# Shaping a Nanobody Against an Anti-Sigma Factor Antagonist

The starting design is a nanobody (VHH) that sits against a largely helical surface of an anti-sigma factor antagonist from Paracoccaceae.

Target sequence: MEFDINASDGATIITVQAARIDAAVAIRFKDLMQEATDGLDGRIILDLTQVDFIDSSGLGAIVASMKQLQPGQKLELASLNTNVDKVFRLTRMDTVFPIHNDIRTAVSSHAG

Starting nanobody: EVQLVESGGGLVQAGGSLRLSCVASGITLKNSILAWYRQPPGNERDWVATILSEFTLYADSVKGRFTVSRDNAKNTLYLQMNSLEPEDTATYYCWDLTNEIWGQGTLVTVSS

A model of the two together, with the target as the first chain:
Amino acid sequence: MEFDINASDGATIITVQAARIDAAVAIRFKDLMQEATDGLDGRIILDLTQVDFIDSSGLGAIVASMKQLQPGQKLELASLNTNVDKVFRLTRMDTVFPIHNDIRTAVSSHAG
Amino acid sequence: EVQLVESGGGLVQAGGSLRLSCVASGITLKNSILAWYRQPPGNERDWVATILSEFTLYADSVKGRFTVSRDNAKNTLYLQMNSLEPEDTATYYCWDLTNEIWGQGTLVTVSS
Repeated sequence: MEFDINASDGATIITVQAARIDAAVAIRFKDLMQEATDGLDGRIILDLTQVDFIDSSGLGAIVASMKQLQPGQKLELASLNTNVDKVFRLTRMDTVFPIHNDIRTAVSSHAG
Repeated sequence: EVQLVESGGGLVQAGGSLRLSCVASGITLKNSILAWYRQPPGNERDWVATILSEFTLYADSVKGRFTVSRDNAKNTLYLQMNSLEPEDTATYYCWDLTNEIWGQGTLVTVSS
């Protein structure tokens, strides 16, 4: 699992380069998030375009990464496919994160 | 062979408490996204609570009164229900989103 990191319009976009965020990669995910967000300021948009599956450990890793953020940093999600969106919607984790349809919509929005 | 079995339901007076259990067999709950739902008589199933890793979410109607927990060693999901009200009367179902499996339900009746 690797991240691709780009800046766009005052936001940092972190693209998860893996099909799964699950128990096998949860620790790696948290480590990469800590490295990628260290020293950043403002909006951090997690691009889930490539992610097809998230289990309890994967979702827990995303929540842990949000809780580790500094004041002034904000974690938002984008580009959830149908299967991943269902996980967030049915668990009501959609109430925890701003979720955007795609990166372009995310960077043009100031949703809080 | 793969199943979730709820237990602990019954008749209780308003203000009382019950602890529901959901025991899994044929699957391991540790890496699952788990929830409790309830179905009041003549109504649709309503979401009650979600647990993932160490993170919990609750419906507004039960927040502060209900507590969801998991014992991985016993492969069991719990729902502690306190300060019960007649409106809590329902059949309670445990649900494993990850494996897409529902339990058969346990009836809770709260008398006024």

All structures here are computed, so every effect on binding is a prediction rather than a measurement. Residues are numbered sequentially along each chain, not by an antibody scheme.

All three binding loops take part. In CDR1, Ile33 rests on target Ser56 and Thr91. In CDR2, Thr50 hydrogen-bonds to the backbone of target Thr91, the Ser53 backbone bonds to target Ser56, and Leu52, Phe55 and Leu57 lie across target Leu59, Val63, Met93 and Val96. In CDR3, Trp95 and Leu97 meet target Leu90, while framework Trp47 leans on target Arg92.

Each mutant is made from, and compared with, the best design so far, called the template.

## 1. S32D

The mutation S32D leaves predicted binding about the same. Binder Ser32 only grazes target Ser56, and aspartate finds no lasting partner, which suggests that this side chain contributes little. Binder Leu52 and Leu97 pick up contacts with target Gly60 and Thr91, respectively, without clear benefit. The starting design remains the template.

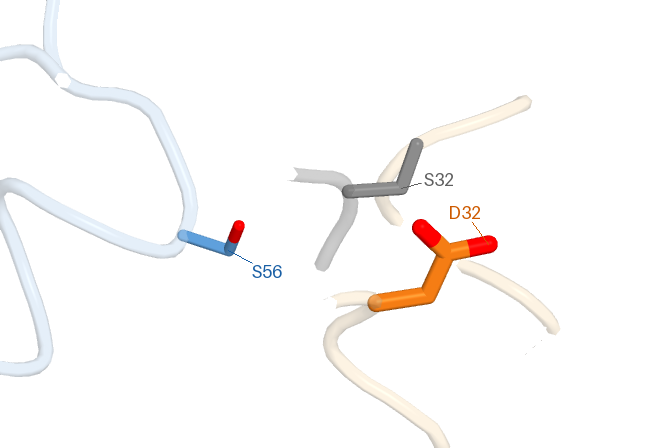
S32D beside target Ser56, with the old side chain in gray, the new one in orange and the target in blue. Each close-up shows one of several predicted models, with close polar atoms joined by dashes; the text counts only contacts that most of the models share.

## 2. L52F

The L52F mutant is predicted to bind more tightly. Binder Leu52 touches target Ser56 and Leu59; phenylalanine keeps both and extends to Gly60, Val63 and Met93. Glycine leaves a shallow hollow on a helix, which a flat ring may cover well. Elsewhere, binder Ile33 gains target Leu59 and binder Leu57 loses target Val96. This mutant becomes the template.

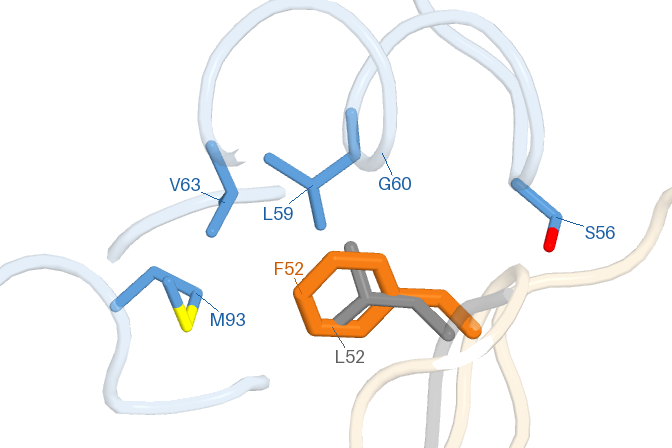
L52F with target Ser56, Leu59, Gly60, Val63 and Met93.

## 3. F52G and F55N

With F52G and F55N, computed binding goes down sharply. In the template, binder Phe55 lies along target Gly60, Val63, Ala64 and Lys67, continuing the patch covered by Phe52. Glycine and a small polar amide remove both rings, probably giving up much of the buried surface, and the mutant has no reliable placement on the target.

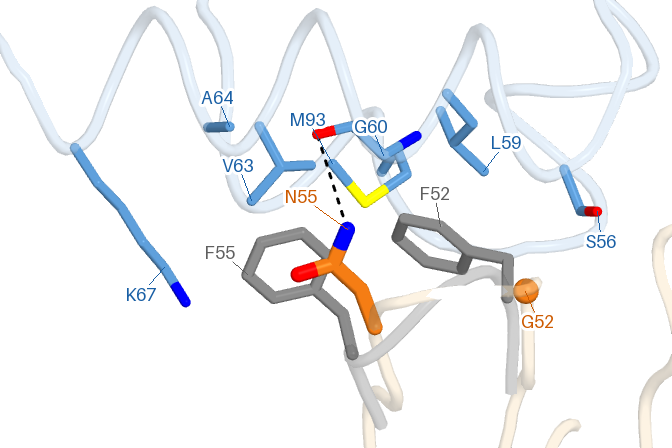
F52G and F55N with target residues including Leu59, Gly60, Val63 and Lys67.

## 4. I33W, F55V and L97A

Combining I33W, F55V and L97A makes predicted binding far weaker. The template's Ile33 fits against target Asp55, Ser56 and Leu59, and its Leu97 against target Val87 and Leu90. Tryptophan may crowd the first site while valine and alanine underfill theirs, but no dependable complex emerges, and the effects cannot be separated.

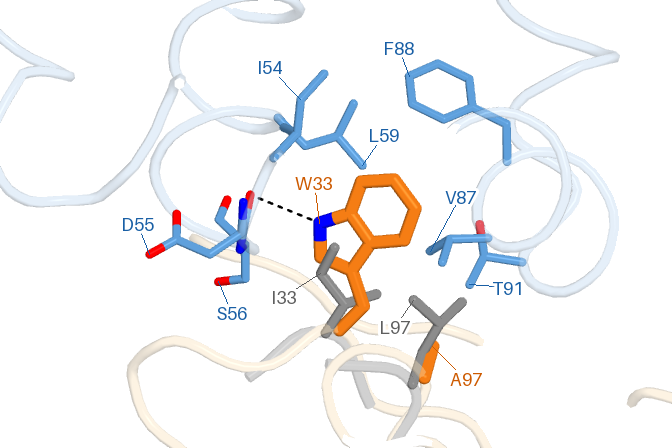
I33W and L97A with target residues including Asp55, Ser56, Leu59 and Val87.

## 5. I33L, F52Y and F55A

The mutant carrying I33L, F52Y and F55A is predicted to bind much more weakly, and its position on the target is uncertain. Alanine removes the ring that covers target Val63 and Ala64, leucine moves a branch point beside target Ser56, and tyrosine brings a hydroxyl to a mostly nonpolar patch. Any of these could contribute.

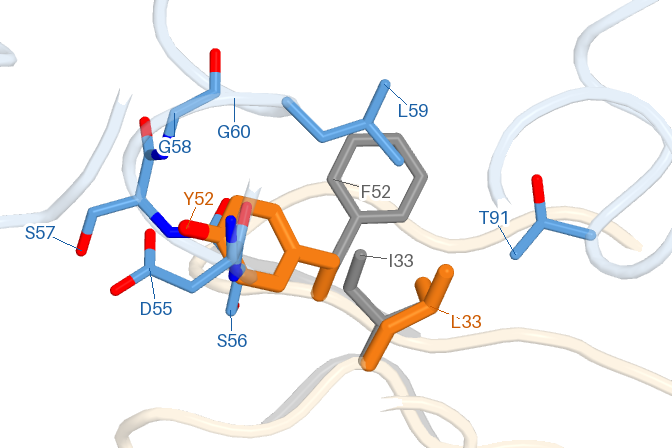
F52Y and I33L overlaid on the template's pose, near target Asp55, Ser56, Leu59 and Gly60.

## 6. F55P and L57K

F55P with L57K sends computed binding steeply down, leaving no convincing bound arrangement. Proline removes the aromatic contact with the target helix and restricts the CDR2 backbone. Binder Leu57 touches target Arg92 in this template, so lysine may also bring like charges together.

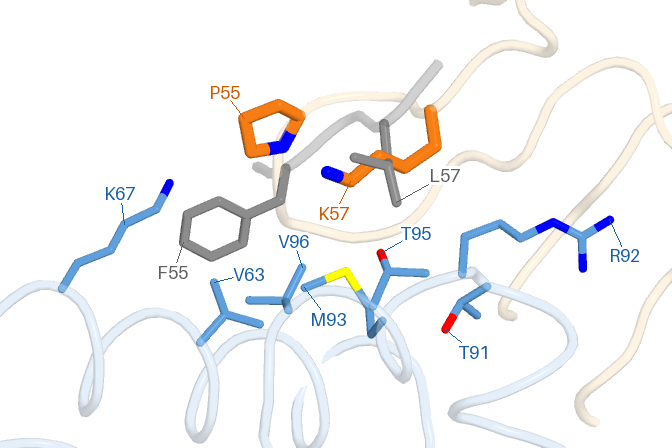
F55P and L57K with target residues including Val63, Lys67, Arg92 and Met93.

## 7. I33E and F52Y

Predicted binding is far weaker with I33E and F52Y. Glutamate puts a negative charge where binder Ile33 meets target Asp55 and Leu59, an acid and a hydrocarbon that are both poor partners for it. That is a plausible cause, but the new contacts cannot be assigned and tyrosine may share the blame.

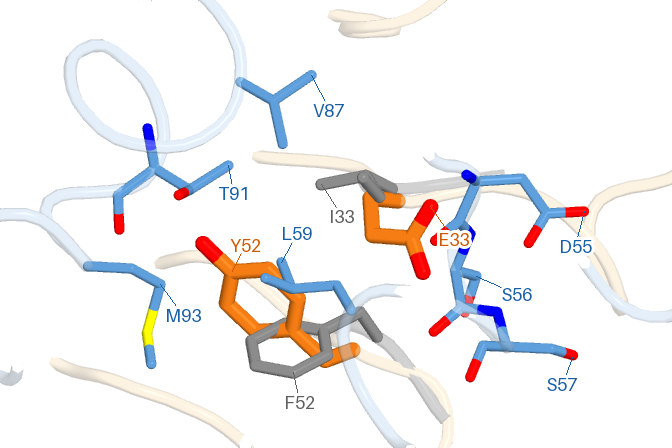
F52Y and I33E overlaid on the template's pose, near target Asp55, Ser56, Leu59 and Met93.

## 8. L97Y

L97Y is predicted to bind more weakly. Binder Leu97 contacts both Val87 and Leu90 of the target, whereas tyrosine retains only Leu90. A long, flat ring seems to fit between these aliphatic residues less well than a branched side chain, so the template keeps leucine.

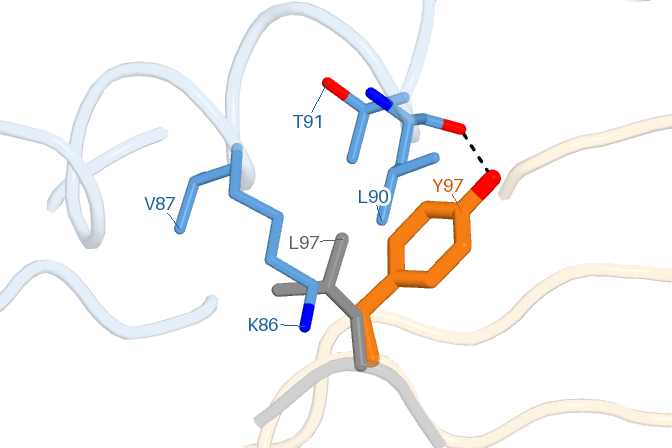
L97Y with target Lys86, Val87, Leu90 and Thr91.

## 9. N31F, I33L and F52Y

Together, N31F, I33L and F52Y greatly weaken predicted binding. Binder Asn31 makes a backbone-to-backbone hydrogen bond with target Ser56, which binder Ile33 and Phe52 also touch. The mutant cannot be placed with confidence. Every Tyr52 mutant so far fares badly, but each also changes Ile33, so neither position is singled out.

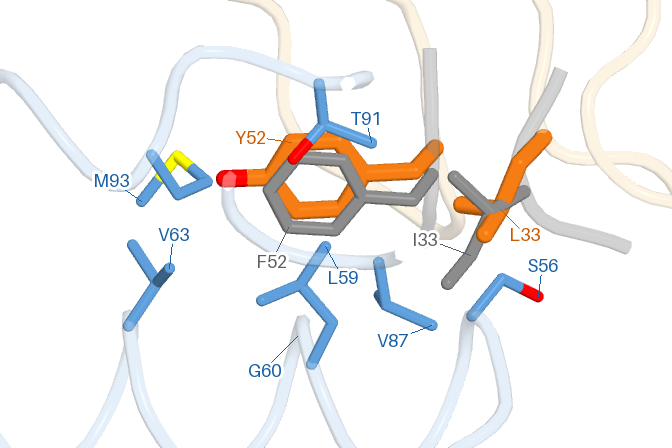
F52Y and I33L with target residues including Ser56, Leu59, Val63 and Thr91.

## 10. N31Q and E50 in place of T50

With N31Q and T50E, the nanobody is predicted to bind much more tightly. Binder Gln31 keeps the backbone bond to target Ser56 and, being longer than asparagine, also reaches target Ala23 and hydrogen-bonds to target Ser57. Binder Glu50 rests on target Thr91, as threonine does. The visible gains are at position 31, but neither mutation is tested alone. Both enter the template.

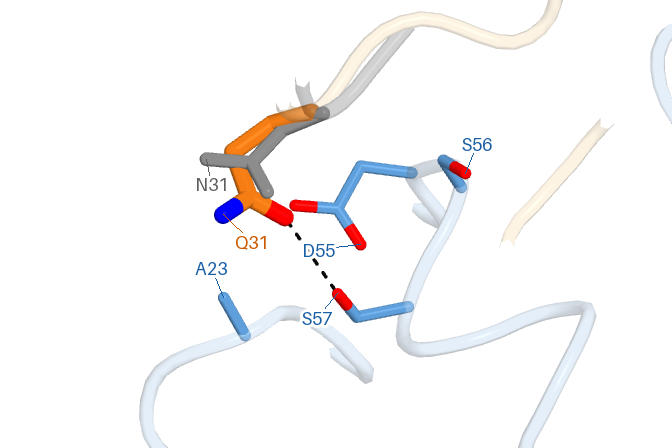
N31Q with target Ala23, Asp55, Ser56 and Ser57.

## 11. S53G and L97V

S53G and L97V bring computed binding down sharply. Binder Gly53 keeps the backbone bond to target Ser56 and adds one to that residue's main chain. However, the shorter Val97 loses target Val87, and binder Leu57 loses target Met93. The lost packing appears to outweigh the extra hydrogen bond.

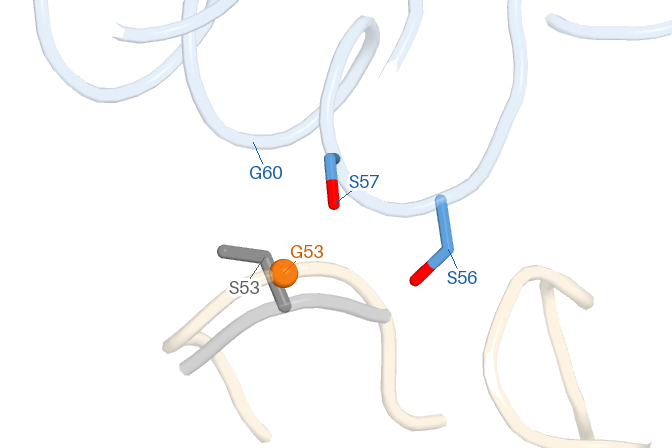
S53G with target Ser56, Ser57 and Gly60.

## 12. L97V

L97V alone also gives far weaker predicted binding. Valine again holds target Leu90 but falls short of target Val87. In this template, removing a single carbon at binder position 97 is enough for a large loss, and it could account for the preceding result.

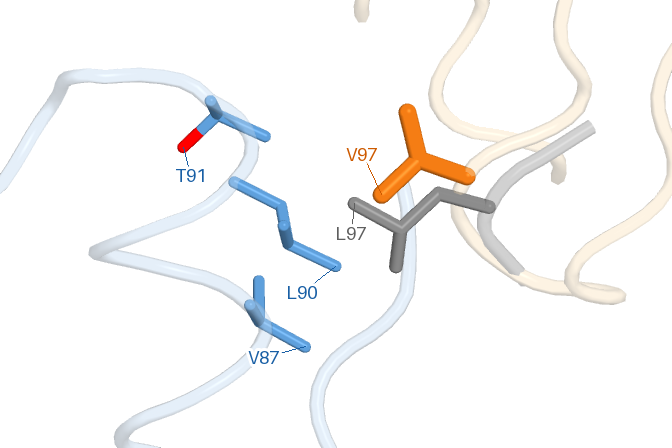
L97V with target Val87, Leu90 and Thr91.

## 13. T56A

Computed binding is essentially unchanged by T56A. Neither threonine nor alanine at binder position 56 keeps any contact with the target, although the neighbors on both sides do. Belonging to a binding loop does not by itself put a side chain in the interface. The template retains Thr56.

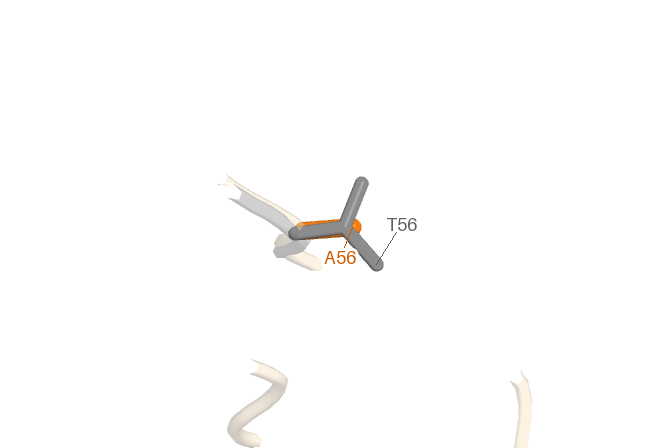
T56A, with no target residue near enough to be drawn.

## 14. L57S

The L57S mutant is predicted to bind far more weakly. Binder Leu57 lies against target Met93 in the current template, and with a small polar serine there, no trustworthy pose remains. This single mutation suggests that hydrophobic cover at this end of CDR2 helps seat the whole nanobody.

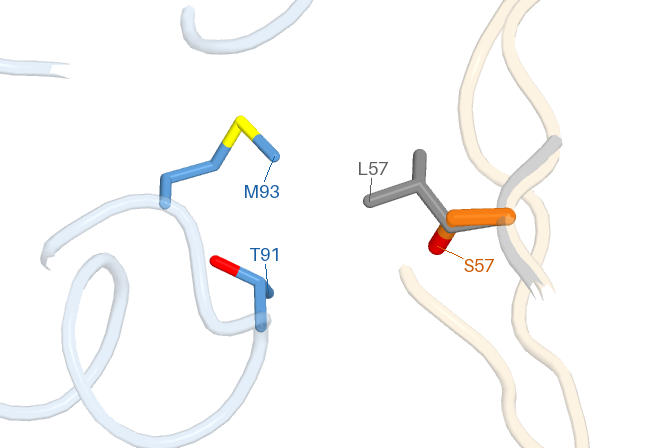
L57S overlaid on the template's pose, near target Thr91 and Met93.

## 15. Q31N, E50T and S53G

Q31N, E50T and S53G make predicted binding much weaker. Binder Asn31 gives up target Ala23 and Ser57, and both it and Gly53 merely brush target Ser56. Binder Phe52 loses Ser56 too, and Phe55 loses target Gly60 and Ala64.

Contacts grow elsewhere: binder Thr50 and Tyr37 bond to the backbones of target Thr91 and Leu90, while Phe55 and Leu57 gain target Met93 and Arg92, respectively. These apparently cannot offset the looser hold around target Ser56.

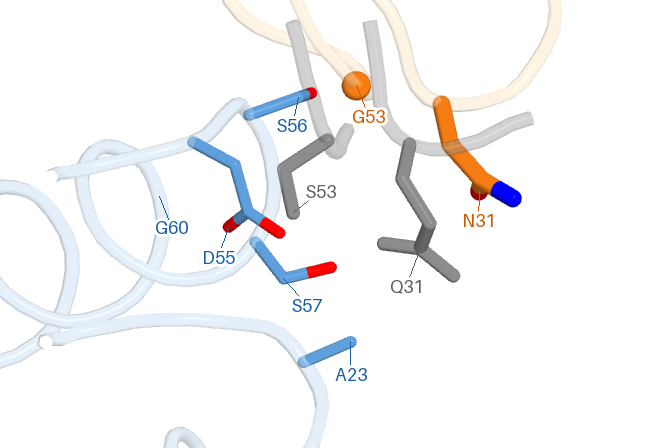
Q31N and S53G with target Ala23, Asp55, Ser56, Ser57 and Gly60.

## 16. S53G, W95V and L97V

With S53G, W95V and L97V, computed binding goes up. Binder Val95 gives up tryptophan's contact with target Leu90, yet Val97 now reaches target Val87, Leu90 and Thr91. Framework Tyr37 bonds to the backbone of target Leu90, and Gly53 adds its main-chain bond to target Ser56, although Phe52 loses target Met93.

Only W95V distinguishes this from mutant 11, so it is responsible for the turnaround in this background. Removing the bulky tryptophan probably lets the target come closer to the shorter Val97. All three mutations join the template.

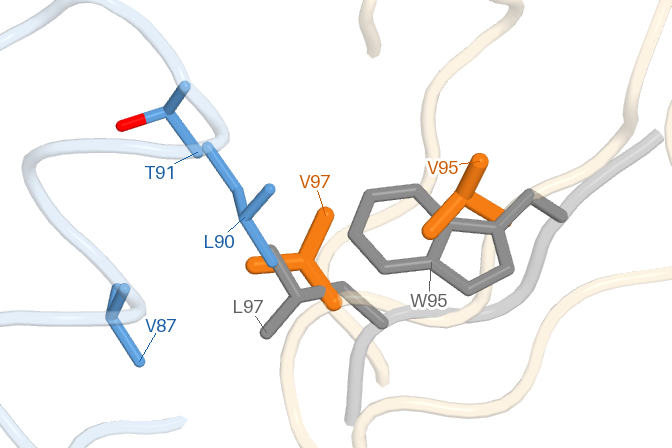
L97V and W95V with target Val87, Leu90 and Thr91.

## 17. F52W and E54Q

F52W with E54Q is predicted to bind much more weakly, and the nanobody shifts. Trp52 keeps target Leu59 but trades Ser56, Gly60 and Val63 for Thr91 and Met93, bonding to the Thr91 backbone. Binder Gln31 loses its backbone bond to target Ser56, and Ile33 moves from target Asp55 and Ser56 toward Thr91. Binder position 54 loses only a glancing contact with target Ala64, so the oversized ring is the likelier cause.

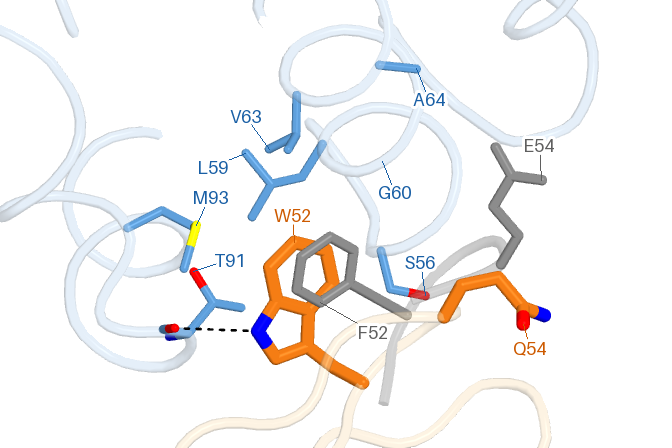
F52W and E54Q with target residues including Ser56, Leu59, Ala64, Thr91 and Met93.

## 18. I33V and F55L

Predicted binding is far weaker after I33V and F55L, with no well-defined complex. Both mutations preserve hydrophobic character but shrink side chains that meet the target, around Leu59 and Val63 respectively. Size and shape seem to matter at one or both sites.

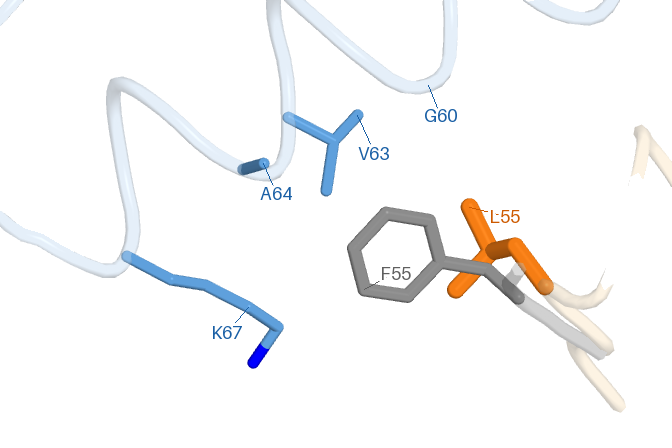
F55L overlaid on the template's pose, near target Gly60, Val63, Ala64 and Lys67.

## 19. F55H, V97F and E100D

F55H, V97F and E100D drive computed binding far down. Histidine offers the target helix a smaller, more polar ring, phenylalanine may crowd target Val87 and Leu90, and aspartate may be too short for the salt bridge between binder Glu100 and target Lys86. Without a credible pose, these remain possibilities, and the template stands.

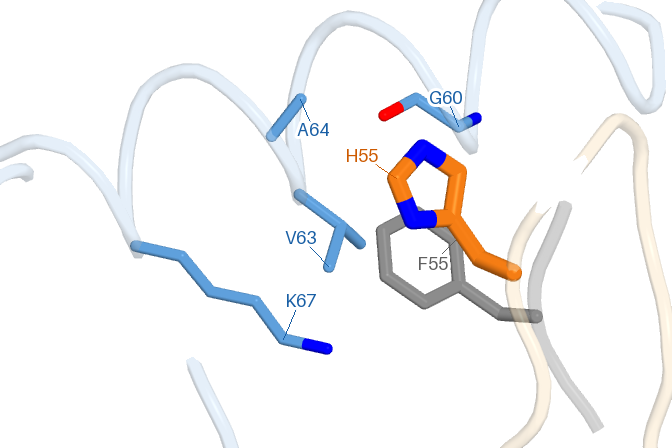
F55H with target Gly60, Val63, Ala64 and Lys67.

## The final design

Mutant 16 is the best overall and is predicted to bind much more tightly than the starting design. It carries N31Q, T50E, L52F, S53G, W95V and L97V.

Final nanobody: EVQLVESGGGLVQAGGSLRLSCVASGITLKQSILAWYRQPPGNERDWVAEIFGEFTLYADSVKGRFTVSRDNAKNTLYLQMNSLEPEDTATYYCVDVTNEIWGQGTLVTVSS

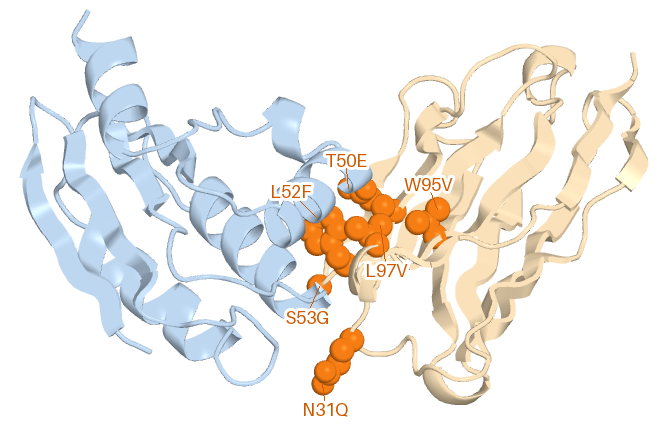
The final complex, with the target in pale blue, the binder in pale orange and side chains that differ from the start as orange spheres.

## What this target wants from a binder

The predictions favor close hydrophobic cover of the target helix from Ser56 to Lys67, supplied by binder Ile33, Phe52 and Phe55. Phenylalanine's advantage over leucine at 52 is shown directly, whereas support for the other two comes from combined mutations. Hydrogen bonds to target Ser56 from the backbones of binder Gln31 and Gly53 complete this patch, and Gln31 is favored in company with Glu50.

Around target Val87, Leu90 and Thr91, the predictions favor a branched aliphatic residue at binder position 97, sized to suit position 95: leucine with tryptophan or, in the best design, valine with valine. Binder position 57 prefers leucine to serine. Binder Tyr37, Trp47 and Glu100 add contacts with target Leu90, Arg92 and Lys86, though none is tested alone.

The changes to avoid are those that accompany weaker predicted binding: stripping or enlarging the CDR2 rings, putting polar or charged groups on the hydrophobic contacts, placing an aromatic ring at 97, and shortening Leu97 while Trp95 remains.